# Fitting a minibinder to a DUF4158 protein

A surface that mixes oily and charged side chains poses a chemical problem: a binder has to cover the greasy parts without taking water from polar groups that get nothing in return. The largely helical site on our target, a DUF4158 domain-containing protein from Cyanophyceae, is such a surface. Every structure and binding effect described here is a computational prediction, not a measurement.

The target sequence: MPTVSDTAYPRLKSHPTERELEIIYTPTAEERDLAQQSTKGQAAYIGFLILLKTFQRLGYPVPVSDVPAAIVQHIVVTSQMAITRANLASYDASSTRKRHLAVIRTFLNLRPYRSEAQAVMLSAMEFAIMNKHDLVDLINIAIEELVRQRYELPSFSRLLRTARKVRHRANQAIYAHVSDSLSAASKQQIDSLLQAETETETQTTDWNRLKQDPGRPTIGRFNRAN

The starting binder, 92 residues long: SKEQLIRVGQVLAYIALKYNIKVSDEILAEFEKAMNGEMDEAEIRKFGDKLAPVIAKAFTEASGSSSRRQKRKNRRKARRLVRVAFKFGLSD

Each design adds mutations to the best binder so far, the incumbent, and is compared with it.

1. The starting binder has no reliable placement on the target, so its contacts are unknown. How is binding affected by changing its isoleucine 15 to serine, methionine 35 to arginine and lysine 77 to serine? Negatively, by prediction. The variant cannot be placed either, leaving no contacts to explain the loss.

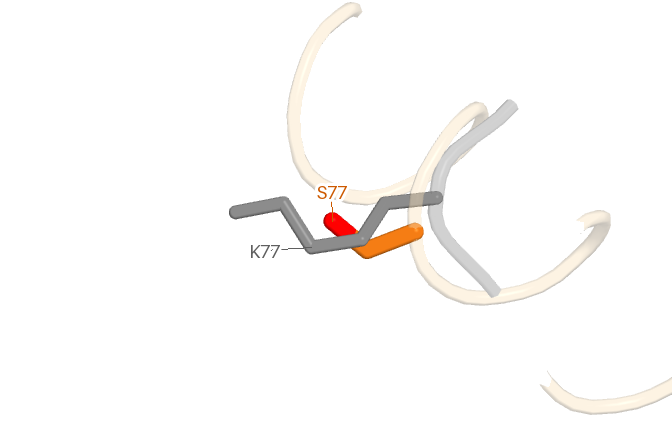
Lysine 77 to serine, with the old binder overlaid on the new pose, the old side chain gray and the new orange; target residues, blue in close-ups, are too distant to appear. In every panel, a dashed line is a polar contact in that particular model; only those that persist from model to model count as bonds in the text.

2. Would a binder with tyrosine 14 to lysine, leucine 17 to glutamate and phenylalanine 88 to threonine be preferred? No, the incumbent is predicted to bind better. Trading hydrophobic groups on helices 1 and 4 for polar ones may remove useful surface, though the pose remains uncertain.

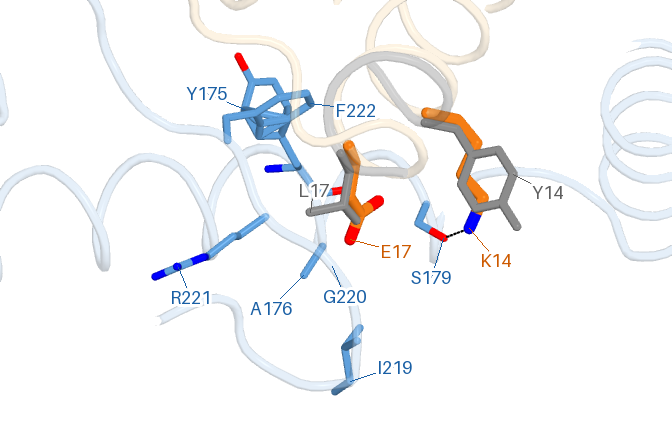
Tyrosine 14 to lysine and leucine 17 to glutamate, with target residues including Tyr175, Ala176 and Ser179.

3. Would glutamine 10 to arginine and isoleucine 15 to valine on helix 1, plus glutamate 32 to aspartate on helix 2, make the binder worse or better? Worse, in the prediction. Without a dependable pose, the cause stays open.

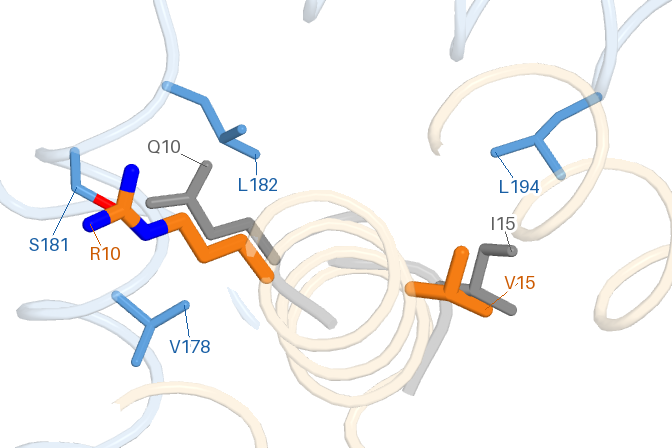
Glutamine 10 to arginine and isoleucine 15 to valine, with target Val178, Ser181, Leu182 and Leu194.

4. What happens when the binder takes lysine 18 to glutamine, tyrosine 19 to serine and lysine 73 to methionine? Predicted binding weakens. Positive charge and an aromatic ring go together, and no settled structure tells us whether either matters.

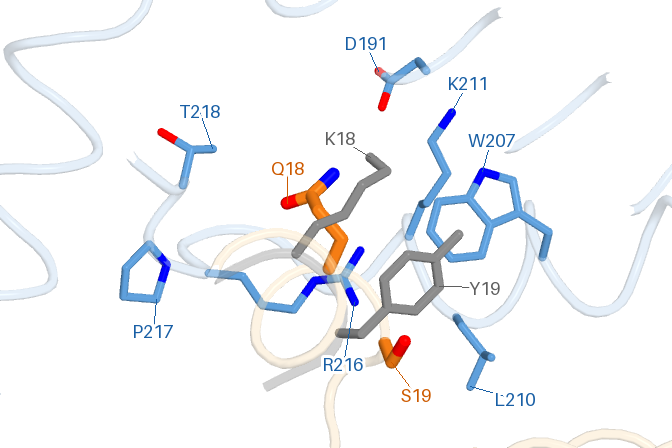
Lysine 18 to glutamine and tyrosine 19 to serine, with target residues including Asp191, Trp207 and Leu210.

5. Would a variant with lysine 18 to leucine, phenylalanine 31 to valine and lysine 77 to histidine beat the incumbent? No, it is expected to bind less well. The mutations fall on three different helices, and the docking is still unresolved.

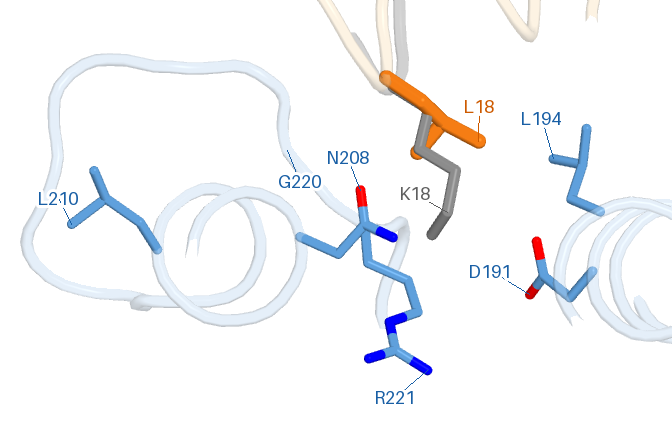
Lysine 18 to leucine, with target residues including Asp191, Leu194 and Leu210.

6. On the binder's first helix, would alanine 13 to glutamate, alanine 16 to valine and tyrosine 19 to phenylalanine hurt or help? They hurt computed binding. Valine suits helices less well than alanine, which could contribute, but there is no trustworthy interface to inspect.

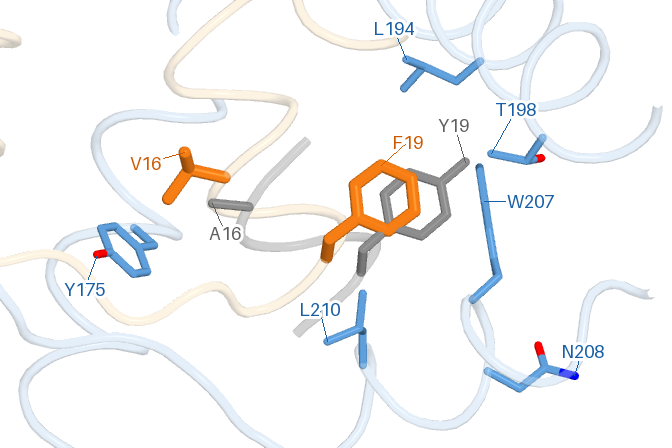
Tyrosine 19 to phenylalanine and alanine 16 to valine, with target residues including Tyr175, Leu194 and Trp207.

7. How does the binder respond to alanine 16 to glutamate and glutamine 70 to asparagine? Its modelled binding falls. The pose is again too uncertain to say why, and the starting sequence remains the incumbent.

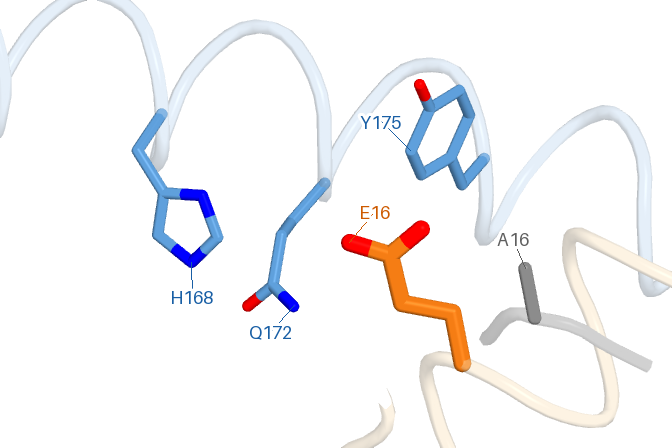
Alanine 16 to glutamate, with the old binder overlaid on the new pose, beside target His168, Gln172 and Tyr175.

8. Would a binder with alanine 16 to phenylalanine and lysine 77 to phenylalanine be preferred? Yes, it is predicted to bind better and becomes the incumbent. A defined pose emerges, with Phe16 against the target's Tyr175 and Phe77 against its Trp207. Aromatic packing plausibly gives helices 1 and 4 a foothold, though neither mutation can take the credit alone.

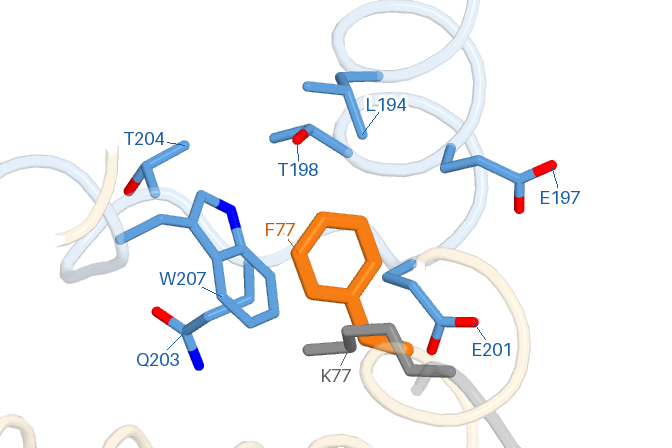
Lysine 77 to phenylalanine, with target residues including Glu197, Thr198, Glu201 and Trp207.

9. The binder's Tyr14 now lies against target Leu182, Lys187, Ile190 and Asp191, hydrogen bonding to the last. Its Phe31 meets target Tyr175, while its Gln70 has no lasting partner. Would tyrosine 14 to glutamine, phenylalanine 31 to valine and glutamine 70 to asparagine make binding worse or better? Far worse, by prediction. The defined pose disappears, probably because the smaller side chains cannot cover the surface that the rings did.

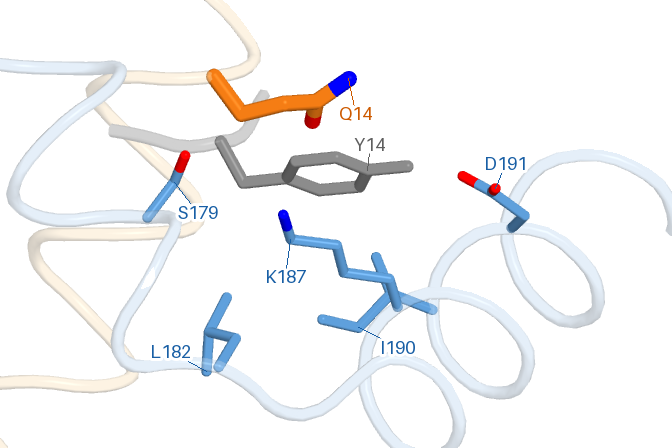
Tyrosine 14 to glutamine, with the variant overlaid on the earlier pose, among target Ser179, Leu182, Lys187, Ile190 and Asp191.

10. The binder's Gln10 rests on target Val178 and Leu182, and its Leu17 on target Ala176. How do glutamine 10 to phenylalanine and leucine 17 to histidine affect binding? The predicted loss is large, and the binder again cannot be placed reliably. A rigid ring may crowd position 10, or histidine may be too polar to replace leucine.

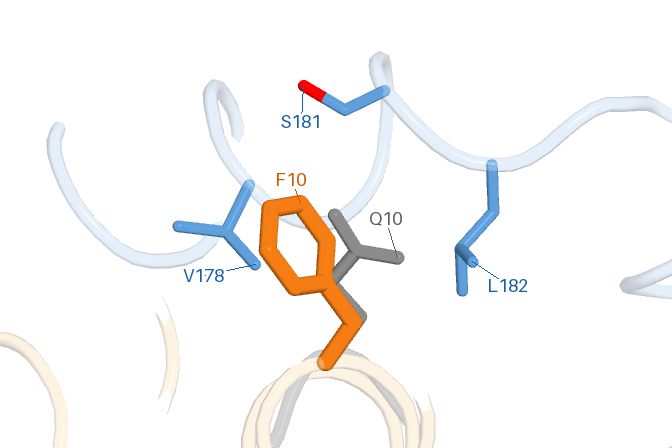
Glutamine 10 to phenylalanine, with target Val178, Ser181 and Leu182.

11. The binder's loop residue Lys22 touches target His168, its Phe77 meets Trp207, and its Phe88 sits against Ser186, Gln189 and Ile190. Would a variant with lysine 22 to aspartate, phenylalanine 77 to arginine and phenylalanine 88 to tyrosine be favored? Yes, computed binding improves, and all three carry forward. Tyr88 keeps its neighbors, reaches target Leu193 and hydrogen bonds to Ser186 and Gln189, while Asp22 hydrogen bonds to His168. The pose shifts, contacts with Trp207 fall away, and Arg77 finds no steady partner. The new hydrogen bonds may outweigh that lost packing.

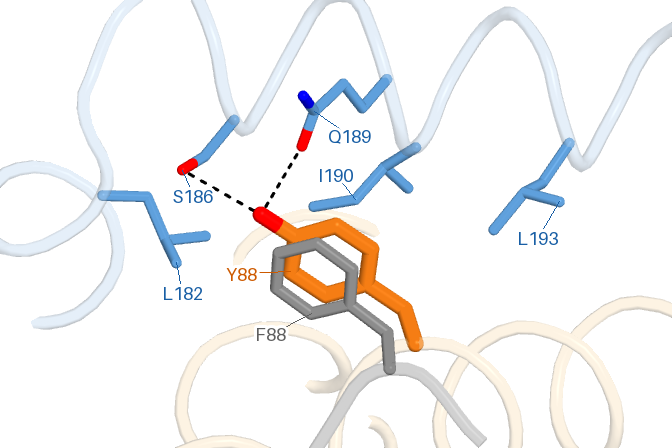
Phenylalanine 88 to tyrosine, with target Leu182, Ser186, Gln189, Ile190 and Leu193.

12. The binder's Tyr14 still spans target Leu182, Lys187, Ile190 and Asp191, its Tyr19 grazes Leu194, and its Arg83 forms salt bridges with Glu197 and Glu201. Would tyrosine 14 to arginine, tyrosine 19 to phenylalanine and arginine 83 to tyrosine weaken or strengthen binding? Weaken it, the prediction says. Phe19 gains packing on target Leu194 and Thr198, but Tyr83 gives up the salt bridges. Arg14 pairs with Asp191, yet sits near the positive Lys187, and the binder's Lys18 loses its own bridge to Asp191. Poorer charge matching is a likely cause.

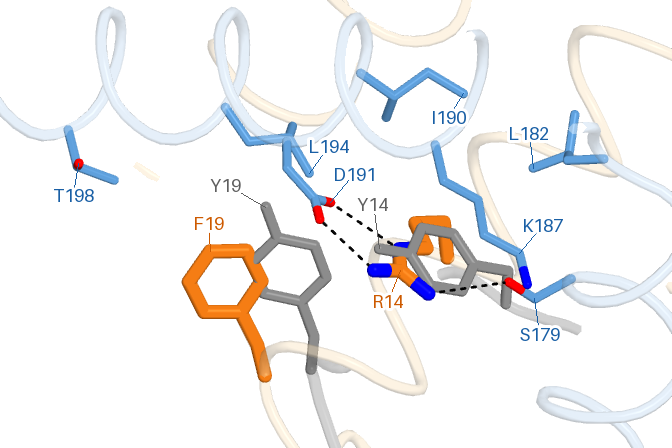
Tyrosine 14 to arginine and tyrosine 19 to phenylalanine, with target residues including Lys187, Asp191 and Leu194.

13. The binder's Ala13 nestles against target Tyr175 and Val178, its Leu28 touches His133, and its Arg83 pairs with Glu197 and Glu201. What do alanine 13 to glutamate, leucine 28 to lysine and arginine 83 to lysine do to binding? They are predicted to reduce it. Glu13 keeps alanine's neighbors, Lys28 only brushes His133, and Lys83 bridges to Glu197 alone. Pressing a carboxylate against a hydrophobic patch is probably costly, and lysine lacks the broad charged head that helps arginine span neighboring acids.

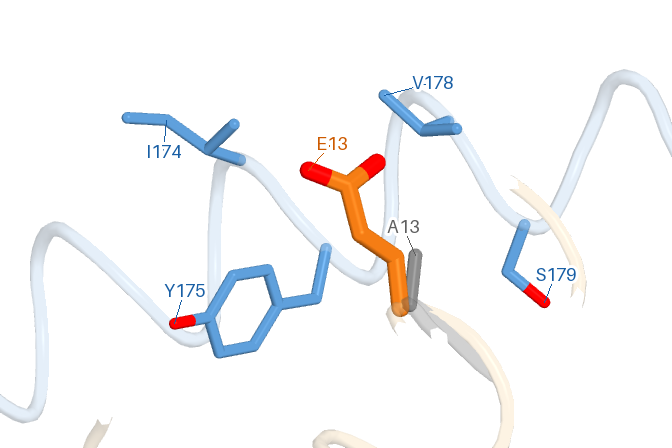
Alanine 13 to glutamate, with target Ile174, Tyr175, Val178 and Ser179.

14. The binder's Gln10 contacts target Val178, Ser181 and Leu182, and its Phe16 leans on Tyr175. Its Asp25 touches target His133 and hydrogen bonds to the backbone of Asp134. Would a design with glutamine 10 to alanine, phenylalanine 16 to methionine and aspartate 25 to glutamate be preferred? Yes, it binds better in the model and takes over as incumbent. Ala10 retains Leu182, Met16 retains Tyr175, and Glu25 hydrogen bonds to the backbone of His133. Some hydrogen bonds elsewhere are lost, but the binder's Val11, Ile15 and Leu17 gain packing on Leu182, Leu194 and Tyr175 respectively. Smaller or more flexible side chains may let helix 1 settle more snugly.

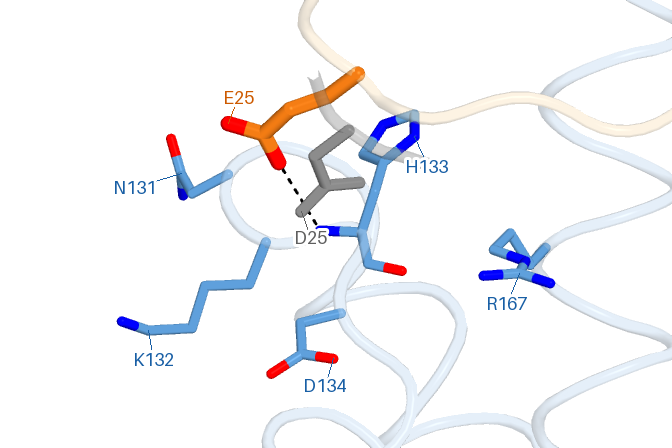
Aspartate 25 to glutamate, with target Asn131, Lys132, His133, Asp134 and Arg167.

15. The binder's Leu28 now sits against target Asn171, Ile174 and Tyr175, its Arg77 skims Thr198, and its loop residue Ser66 has no regular contact. Would leucine 28 to alanine, serine 66 to aspartate and arginine 77 to phenylalanine make binding worse or better? Better, by prediction, and all three stay. Phe77 lies along target Glu197, Thr198 and Glu201, Ala28 makes only glancing contact, and Asp66 remains unpartnered. The binder's Glu25 trades its backbone hydrogen bond for contact with target Lys132, which also gains a salt bridge from binder Glu32. Trimming position 28 may let helix 2 adjust while the ring adds buried surface.

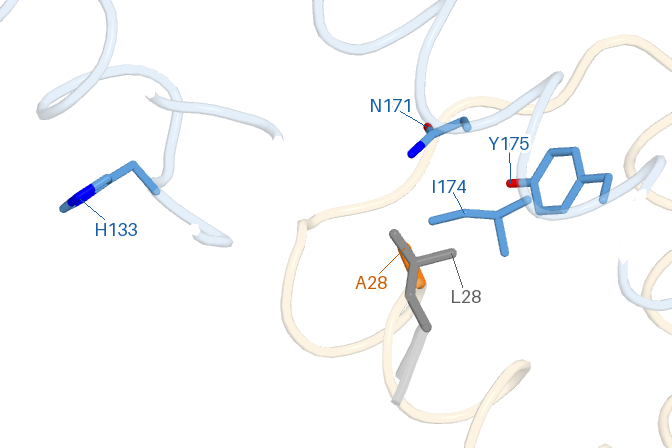
Leucine 28 to alanine, with target His133, Asn171, Ile174 and Tyr175.

Design 15 is the best overall, with a confidently modelled interface and far better predicted binding than the start.

Its sequence: SKEQLIRVGAVLAYIMLKYNIDVSEEIAAEFEKAMNGEMDEAEIRKFGDKLAPVIAKAFTEASGSDSRRQKRKNRRFARRLVRVAFKYGLSD

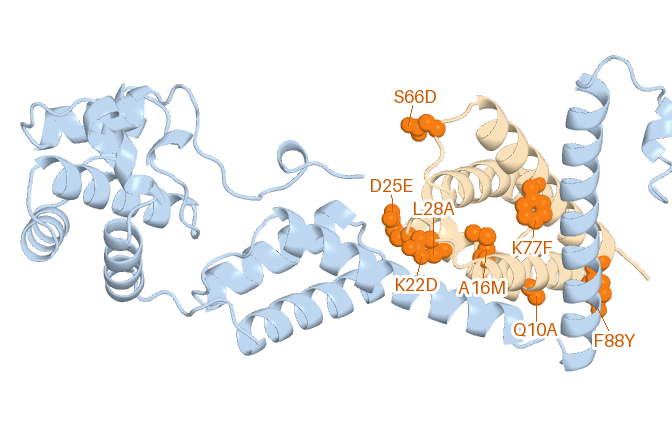
The whole final complex, with the target pale blue, the binder pale orange and side chains that differ from the start as orange spheres.

So what does this target want? The predictions favor a hydrophobic face on helix 1, laid across target Tyr175, Val178, Leu182, Ile190 and Leu194. On the binder, that means small residues at 10 and 13, aliphatic ones at 11, 15 and 17, and methionine or phenylalanine at 16, backed by Phe31 and Met35 from helix 2. Tyrosine suits binder positions 14 and 88, where a ring can pack while its hydroxyl finds a polar partner.

Around that core, the predictions favor complementary polar groups. The binder's Lys18 pairs with target Asp191, its Arg76 and Arg80 meet the acidic patch of Glu197 and Glu201 with its Phe77 packed alongside, its Glu32 faces Lys132, and its Asp22 hydrogen bonds to His168.

They disfavor designs that strip the rings from binder positions 14 and 31, add bulk at 10, put charged or polar groups at 13, 16 or 17, or give up salt bridges to the target's acids. Every mutation was tested alongside others, so each of these preferences is an inference.